# Minibinder design against a Streptomyces NucA/NucB domain

A lone tryptophan stands out at this site, which otherwise consists largely of strands and loops rich in alanine, serine and proline. The target is a NucA/NucB deoxyribonuclease domain-containing protein from Streptomyces, and the binder has 65 residues. All structures and binding outcomes here come from prediction, not measurement.

Target sequence: YSPGSVSYASAVYRCDNYYGSTRASRSGCAIPEAPTGVSMVGLARIDEGIRNLRSRGGHYGDPNGGKPLHWMINKTQEGRNRAAVCPRTAPADMRRAGRTSCDEYPFASTYEGGTVLPAAQREITWVKVNENKAQGGRITAWRGQMHVMDHDPFYVIA

Starting design: MKLIYKVTVNDKSIIIEIEVEDPGKLEEIKSEIEKQLEKKVKNLLKGIIANPKVKVELLKEEESQ

Folding the sequences together gives this model.
């Protein structure tokens, strides 16, 4: 036995009957403090935007030494978060490329979204609408699978 | 009540204590915790480790406090 070879963690097993998604199970149990992450790998511009932020010292949501994000279910606040960081209209070069959808990170649906963090810890990326829809689908499926509820911590794999 | 689990990824392990406030169906709860720990670890490691081997073992049960 080596004292430095064993790590200890503690968590609470939580059961509840709602997590605020119409597409996923309404009931379930979770261990919110255990690590979980949603993957954006393969969503070309979204993945690139997150990696670029991390290369500049952004660490929120990064499973490699960063702080977790926390899911937020308040749709009104989500809208305010998105409006605070996403312009209504993409720049002309992005519109010419068909990249008219604003993707924000940290996501508007988190307690770290909007302008809560310093500018150095957040970014926006203009993407095609279908890429943002694909991200939404991944998040919805993952939240249902992992029973991610309000305030639950999580990471983003990019 | 505390359930003490060992979670092994390939050759590295951690010990995790899971606090269970209402252990009404204990055997079902044990099975669910095991499945969730395995699923969460595999989910977090997706794209980081190719084909991670994850094992979850219940080591012991303890009364809380």
């Amino acid at each position: 036995y080596s004292p430095g070879s064993v790590s200890y963690a503690s968590a609470v097993y939580r059961c509840d009957n709602y997590y605020g998604s119409t597409r996923a199970s309404r009931s379930g149990c979770a261990i919110p403090e255990a690590p979980t992450g949603v993957s954006m790998v393969g969503l070309a511009r979204i993945d690139e935007g997150i990696r670029n932020l991390r290369s500049r010292g952004g660490h929120y949501g990064d499973p490699n030494g960063g702080k977790p994000l926390h899911w937020m279910i308040n749709k009104t606040q989500e809208g305010r978060n998105r409006a605070a960081v996403c312009p209504r209209t993409a720049p002309a070069d992005m519109r010419r490329a068909g990249r008219t959808s604003c993707d924000e990170y940290p996501f508007a649906s988190t307690y770290e979204g909007g302008t809560v963090l310093p500018a150095a810890q957040r970014e926006i990326t203009w993407v095609k609408v279908n890429e943002n829809k694909a991200q939404g689908g991944r998040i919805t499926a993952w939240r249902g699978q992992m029973h991610v509820m309000d305030h639950d911590p999580f990471y983003v794999i990019a | 009540m505390k359930l003490i689990y060992k979670v092994t990824v390939n050759d590295k392990s951690i010990i995790i204590e899971i606090e269970v406030e209402d252990p009404g169906k204990l055997e079902e709860i044990k099975s669910e915790i095991e499945k969730q720990l395995e699923k969460k670890v595999k989910n977090l490691l997706k794209g980081i480790i190719a084909n991670p081997k994850v094992k979850v073992e219940l080591l012991k049960e303890e009364e809380s406090q």

## Position 36 on the binder's helix

The first design carries Gln36Phe. The starting binder has no reliable placement on the target, so the glutamine's partners are unknown. The predicted effect on the binder's hold: looser. The variant cannot be placed either, leaving no contacts to explain the result.

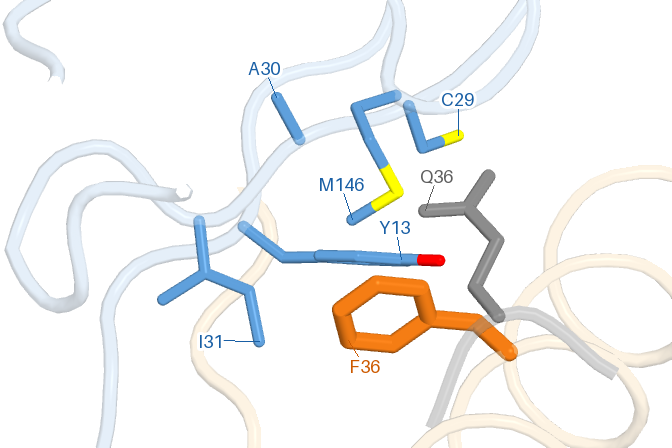
Gln36Phe, with the old side chain gray, the new one orange, and target residues including Ile31 and Met146 blue. Throughout, dashed lines are the polar contacts of just the one model drawn; the discussion ignores those that don't recur across predictions.

Gln36Asn shortens the same glutamine. It yields a binder expected to grip less firmly than the start. Its position is again uncertain and the cause unclear, so the starting design stays.

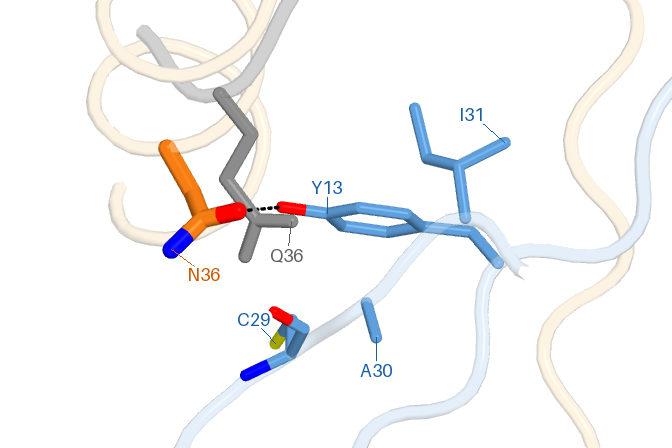
Gln36Asn with target Tyr13, Cys29, Ala30 and Ile31.

## The strand and helix around target Ala34

Ile16Tyr replaces an isoleucine in the binder's second strand, also without known partners. This swap is flagged as probably tighter than the start. The binder now takes a definite position, its strand paired with a target strand and Tyr16 resting on target Ala9 and Ala34. A broad ring may cover these small side chains better than isoleucine can. Tyr16 is carried forward.

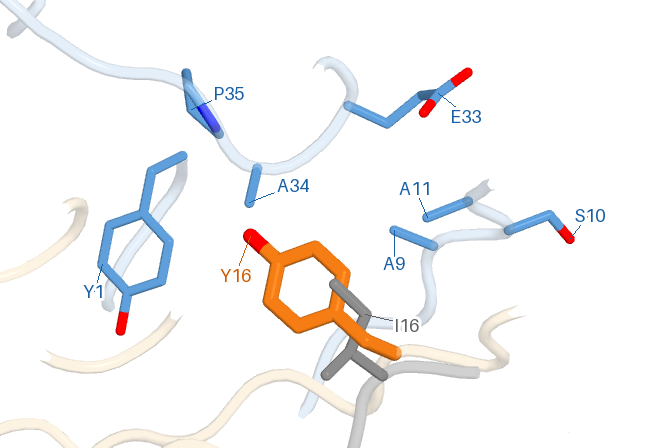
Ile16Tyr with target Ala9, Ala11, Ala34 and Pro35.

Lys40Trp alters a helix lysine that lies against target Ala34 and Thr36 and hydrogen-bonds to the backbone of Ile31 and Ala34. It leaves the predicted hold far looser than in the best design so far. The binder loses its defined placement, perhaps because a rigid indole cannot fit where a flexible lysine does.

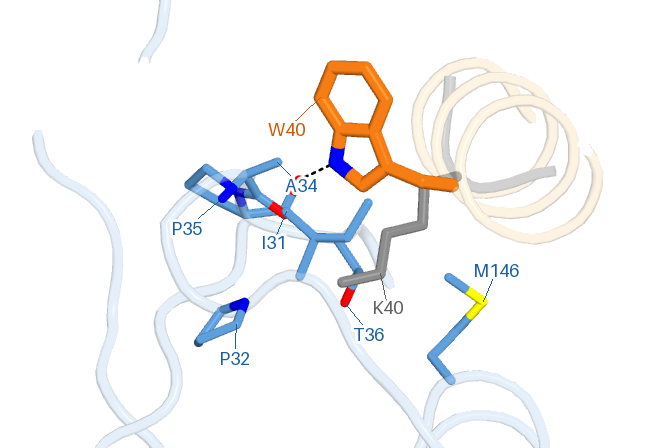
Lys40Trp with target Ile31, Ala34, Pro35 and Thr36.

## Contacts with the target's strands

Glu19Lys reverses the charge of a binder strand residue whose backbone pairs with target Ala11 and Tyr13. The computed hold is neither appreciably tighter nor looser. Lys19 keeps the pairing, which probably explains the tolerance, and binder Glu32 gains contact with target Tyr13. The swap is not kept.

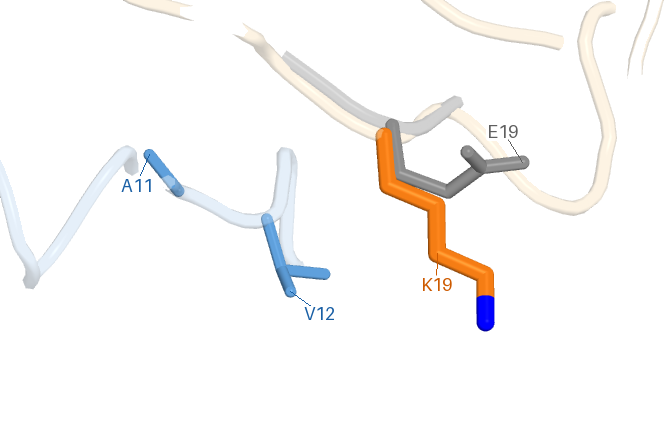
Glu19Lys beside target Ala11 and Val12.

Gln36Asn returns, now alongside Tyr16. Here binder Gln36 touches target Ala30 and Ile31 and hydrogen-bonds to the backbone of Cys29 and Ile31. The resulting binder is predicted to grip about as firmly as the best design so far. Asparagine retains the Cys29 bond and the Ile31 packing, which apparently suffice. Gln36 stays.

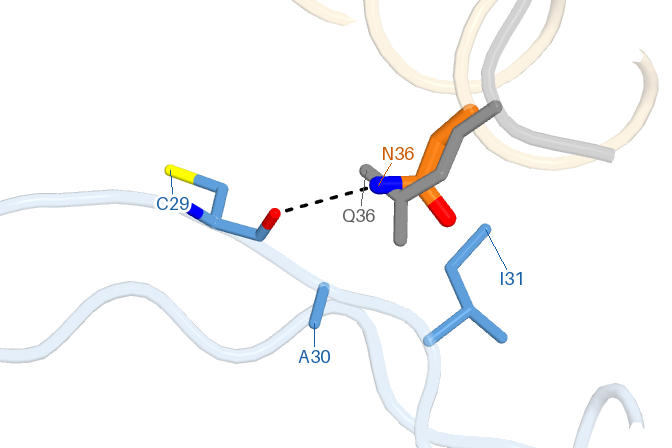
Gln36Asn beside target Cys29, Ala30 and Ile31.

Glu17Ile changes a binder strand residue that pairs, backbone to backbone, with target Ala9 and Ala11. The prediction flags it as probably looser, and the complex is no longer well defined. Isoleucine usually suits strands, so pairing does not explain this. Losing the glutamate's hydrogen bond to target Tyr8 might contribute.

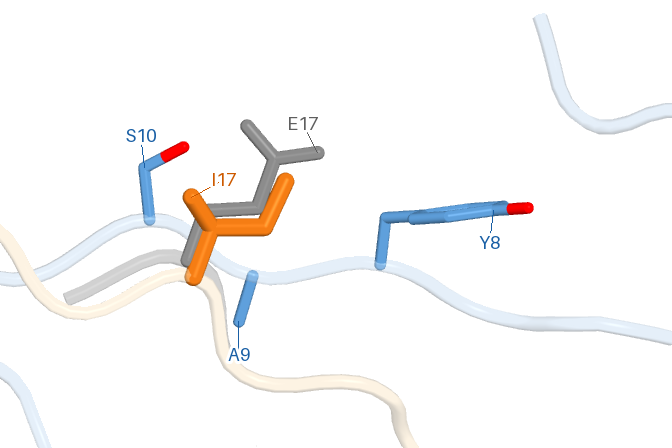
Glu17Ile with target Tyr8, Ala9 and Ser10.

## The helix face over target Ile31

Ile33Met replaces a binder helix residue nestled against target Tyr13 and Ile31. It leaves the modelled hold much looser, with no dependable docking. Methionine is also hydrophobic, so isoleucine's compact, branched shape is probably what matters.

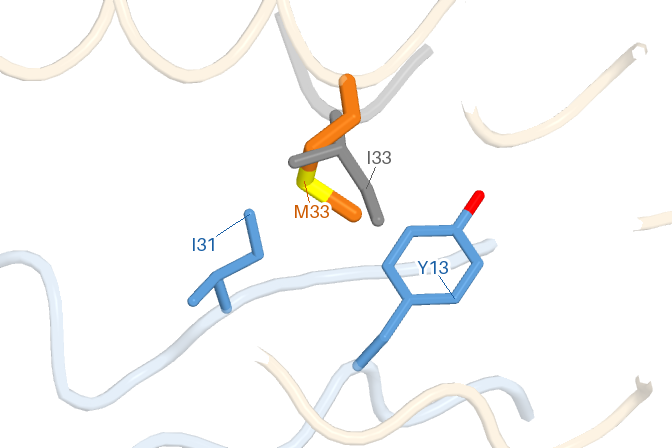
Ile33Met laid onto the earlier design's pose, with target Tyr13 and Ile31.

Leu37Ile, a turn along the binder's helix, alters another contact with target Ile31. The expected effect on the hold: far looser. The model cannot settle on a placement. Moving the branch nearer the backbone may spoil a close fit, and isoleucine is also less favorable in helices.

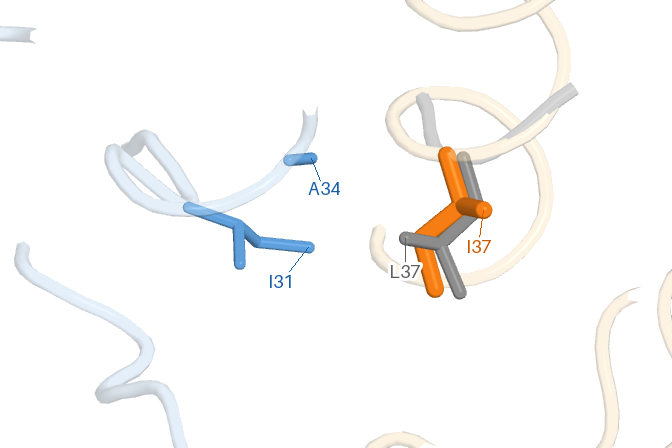
Leu37Ile with target Ile31 and Ala34.

Lys40Tyr revisits the binder lysine that meets target Ile31, Ala34 and Thr36. It yields a binder predicted to grip far less firmly than the best design so far. No trustworthy contacts emerge, and, as with tryptophan, crowding by a ring is a plausible cause. None of these helix swaps is kept.

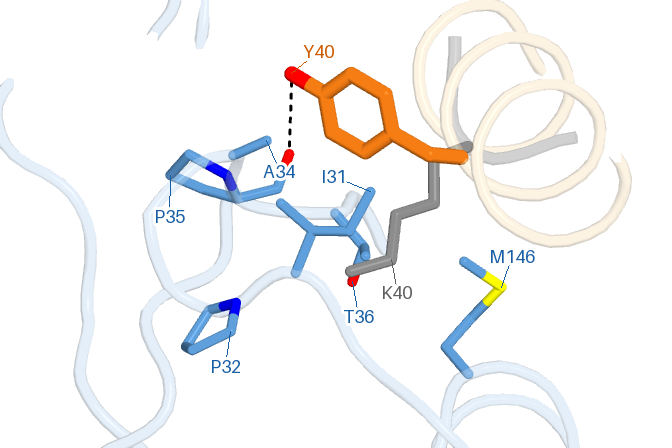
Lys40Tyr with target Ile31, Ala34, Pro35 and Thr36.

## The binder's strand beside the target's loops

Tyr16Phe removes the hydroxyl from the binder ring covering target Ala9 and Ala34. In prediction it is probably indistinguishable from the best design so far. Phe16 keeps those partners and adds target Pro35, while binder Lys40 loses its bond to the Ala34 backbone. The ring, more than the hydroxyl, seems to be the useful part. Tyr16 remains.

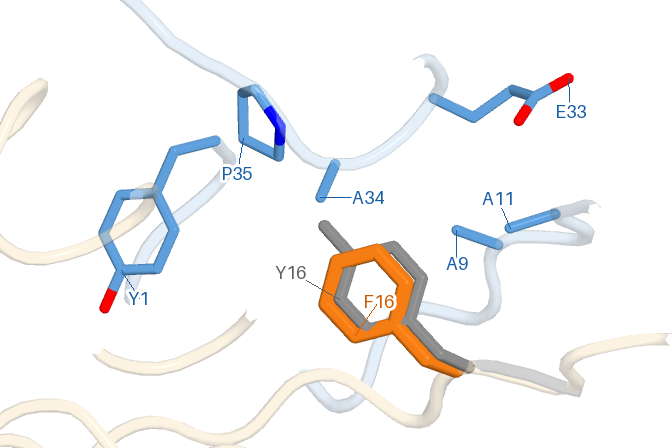
Tyr16Phe with target Ala9, Ala34 and Pro35.

Lys12Thr sits early in the same binder strand, where lysine touches target Pro3. It leaves the computed hold about as it was. Threonine touches target Tyr1 instead, suggesting that this end of the interface is undemanding. Lys12 is retained.

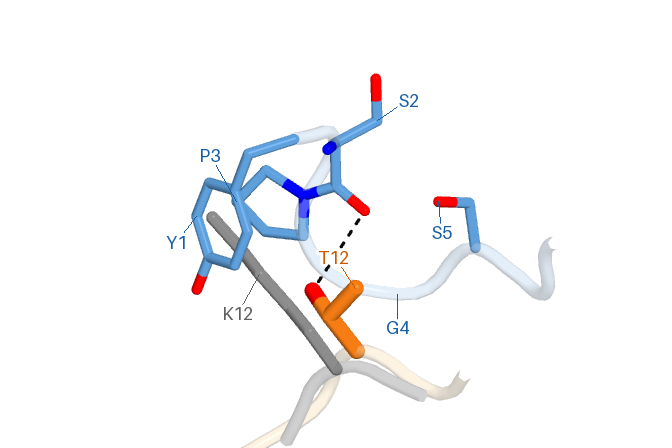
Lys12Thr with target residues Tyr1 through Ser5.

## The helix beside target Ala30

Gln36Tyr replaces the binder glutamine that lies on target Ala30 and Ile31 and bonds to the backbone of Cys29 and Ile31. The predicted effect on the hold: tighter. Tyr36 gives up the Cys29 bond, keeps the other contacts and reaches Met146 on a target helix.

Elsewhere, binder Asn43 and Lys46 gain hydrogen bonds to target Gln145 and Ser39, respectively, and binder Glu19 meets target Val12. Binder Ile33 loses contact with target Ile31, and binder Lys40 loses its bonds to the target backbone. The ring may help by bridging the target's strand and helix. Phenylalanine's earlier setback occurs in a binder without Tyr16, so the contrast cannot be credited to the hydroxyl. Ile16Tyr+Gln36Tyr becomes the best design so far.

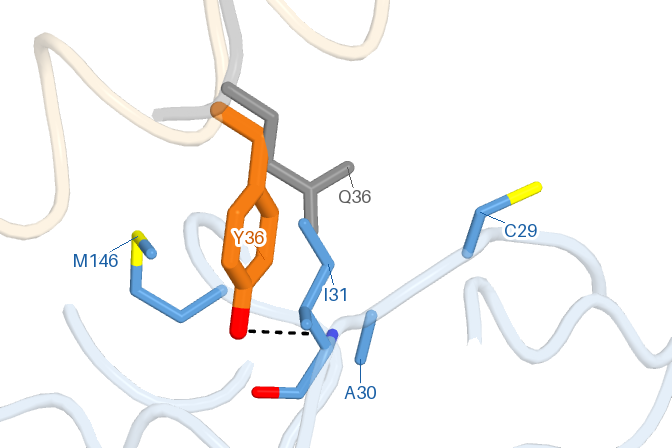
Gln36Tyr with target Cys29, Ala30, Ile31 and Met146.

## Around target Tyr13

Glu19Ala trims the binder residue that pairs with target Ala11 and Tyr13 and now touches Val12. The modelled binder grips about as firmly as before. Alanine preserves these contacts, although binder Glu17 parts from target Tyr8. As with lysine, the backbone appears to do the work here. The swap is not adopted.

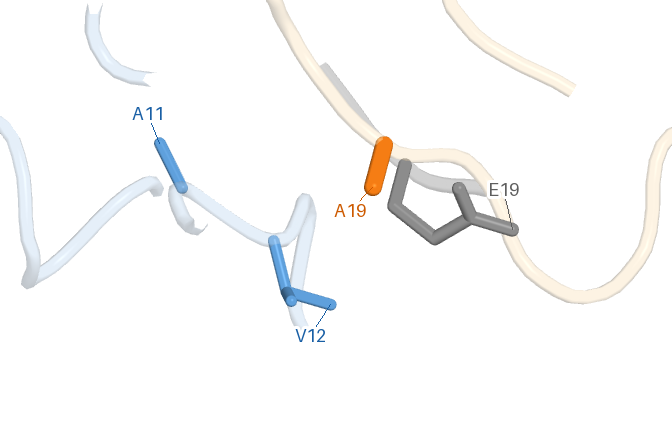
Glu19Ala beside target Ala11 and Val12.

Ile18Ala shrinks the neighboring binder residue, which presses against target Tyr13 and Ile31. It is flagged as probably far looser, and the predicted placement becomes unreliable. Alanine likely leaves a gap in the hydrophobic cluster where the binder's strand and helix meet the target.

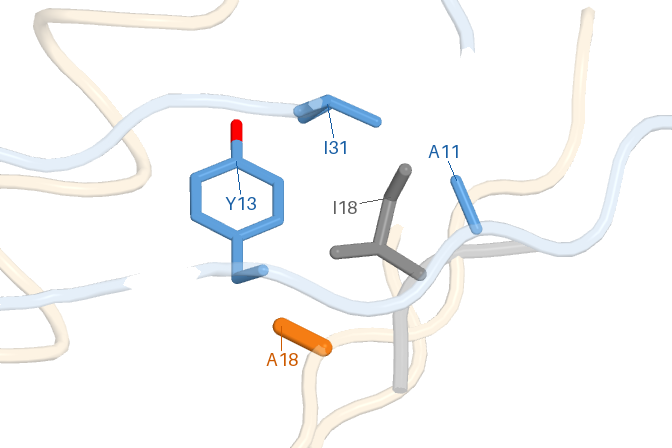
Ile18Ala with target Ala11, Tyr13 and Ile31.

Ile33Met is tried with Tyr36 present, where binder Ile33 touches only target Tyr13. It leaves the expected hold far looser, again without a credible docked structure. The repeat suggests that isoleucine's shape matters in both settings, possibly for the binder's own packing too. Both isoleucines stay.

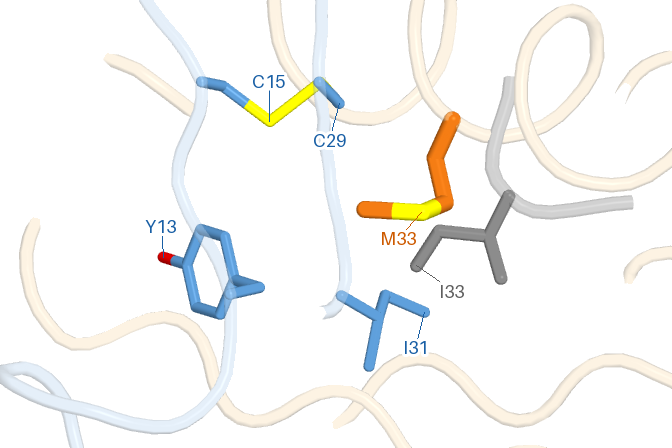
Ile33Met with target Tyr13, Cys15, Cys29 and Ile31.

## The helix at the target's Pro35 loop

Lys40Ala shortens the binder lysine, which now rests on target Ala34, Pro35 and Thr36. The predicted effect on the hold: far tighter. Ala40 makes a backbone hydrogen bond to target Thr36, binder Leu44 reaches target Pro35 and Pro63, and binder Ile33 regains target Ile31. In exchange, binder Glu17 loses target Tyr8 and binder Ile18 loses target Ile31. A small side chain probably lets the helix settle against the loop, which also fits the results for tryptophan and tyrosine. The swap is kept.

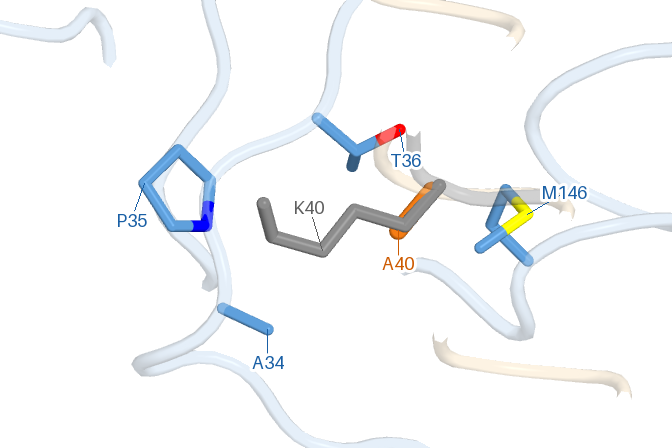
Lys40Ala with target Ala34, Pro35, Thr36 and Met146.

## The whole interface

The best design overall is Ile16Tyr+Gln36Tyr+Lys40Ala. Its interface is modelled with confidence, and its predicted hold is far tighter than that of the start.

Final design: MKLIYKVTVNDKSIIYEIEVEDPGKLEEIKSEIEKYLEKAVKNLLKGIIANPKVKVELLKEEESQ

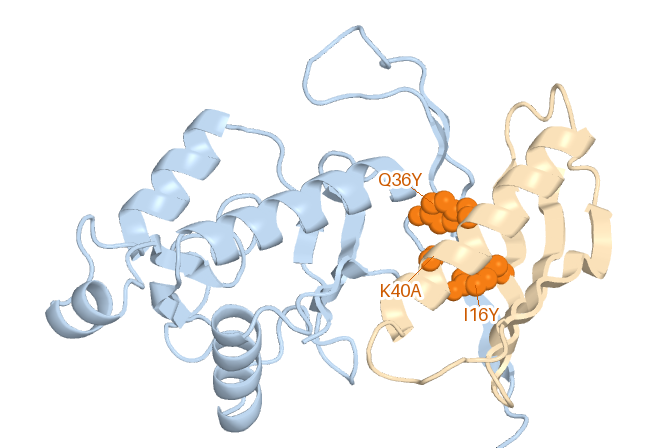
The final complex, with the target pale blue, the binder pale orange and side chains that differ from the start as orange spheres.

The predictions favor a binder whose residues 11 to 19 pair with the target backbone from Gly4 to Tyr13, with a helix alongside. On that strand, position 16 suits an aromatic ring, tyrosine or phenylalanine, over target Ala9 and Ala34. Positions 12 and 19 tolerate the swaps tried. Binder Ile18, Ile33 and Leu37 supply branched hydrophobic side chains around target Tyr13 and Ile31.

On the helix, the predictions favor tyrosine at 36, reaching target Met146, and alanine at 40, with binder Leu44 lying on target Pro35 and Pro63. They argue against large rings at 40, alanine at 18 and isoleucine at 17, and against even the conservative-looking swaps Ile33Met and Leu37Ile.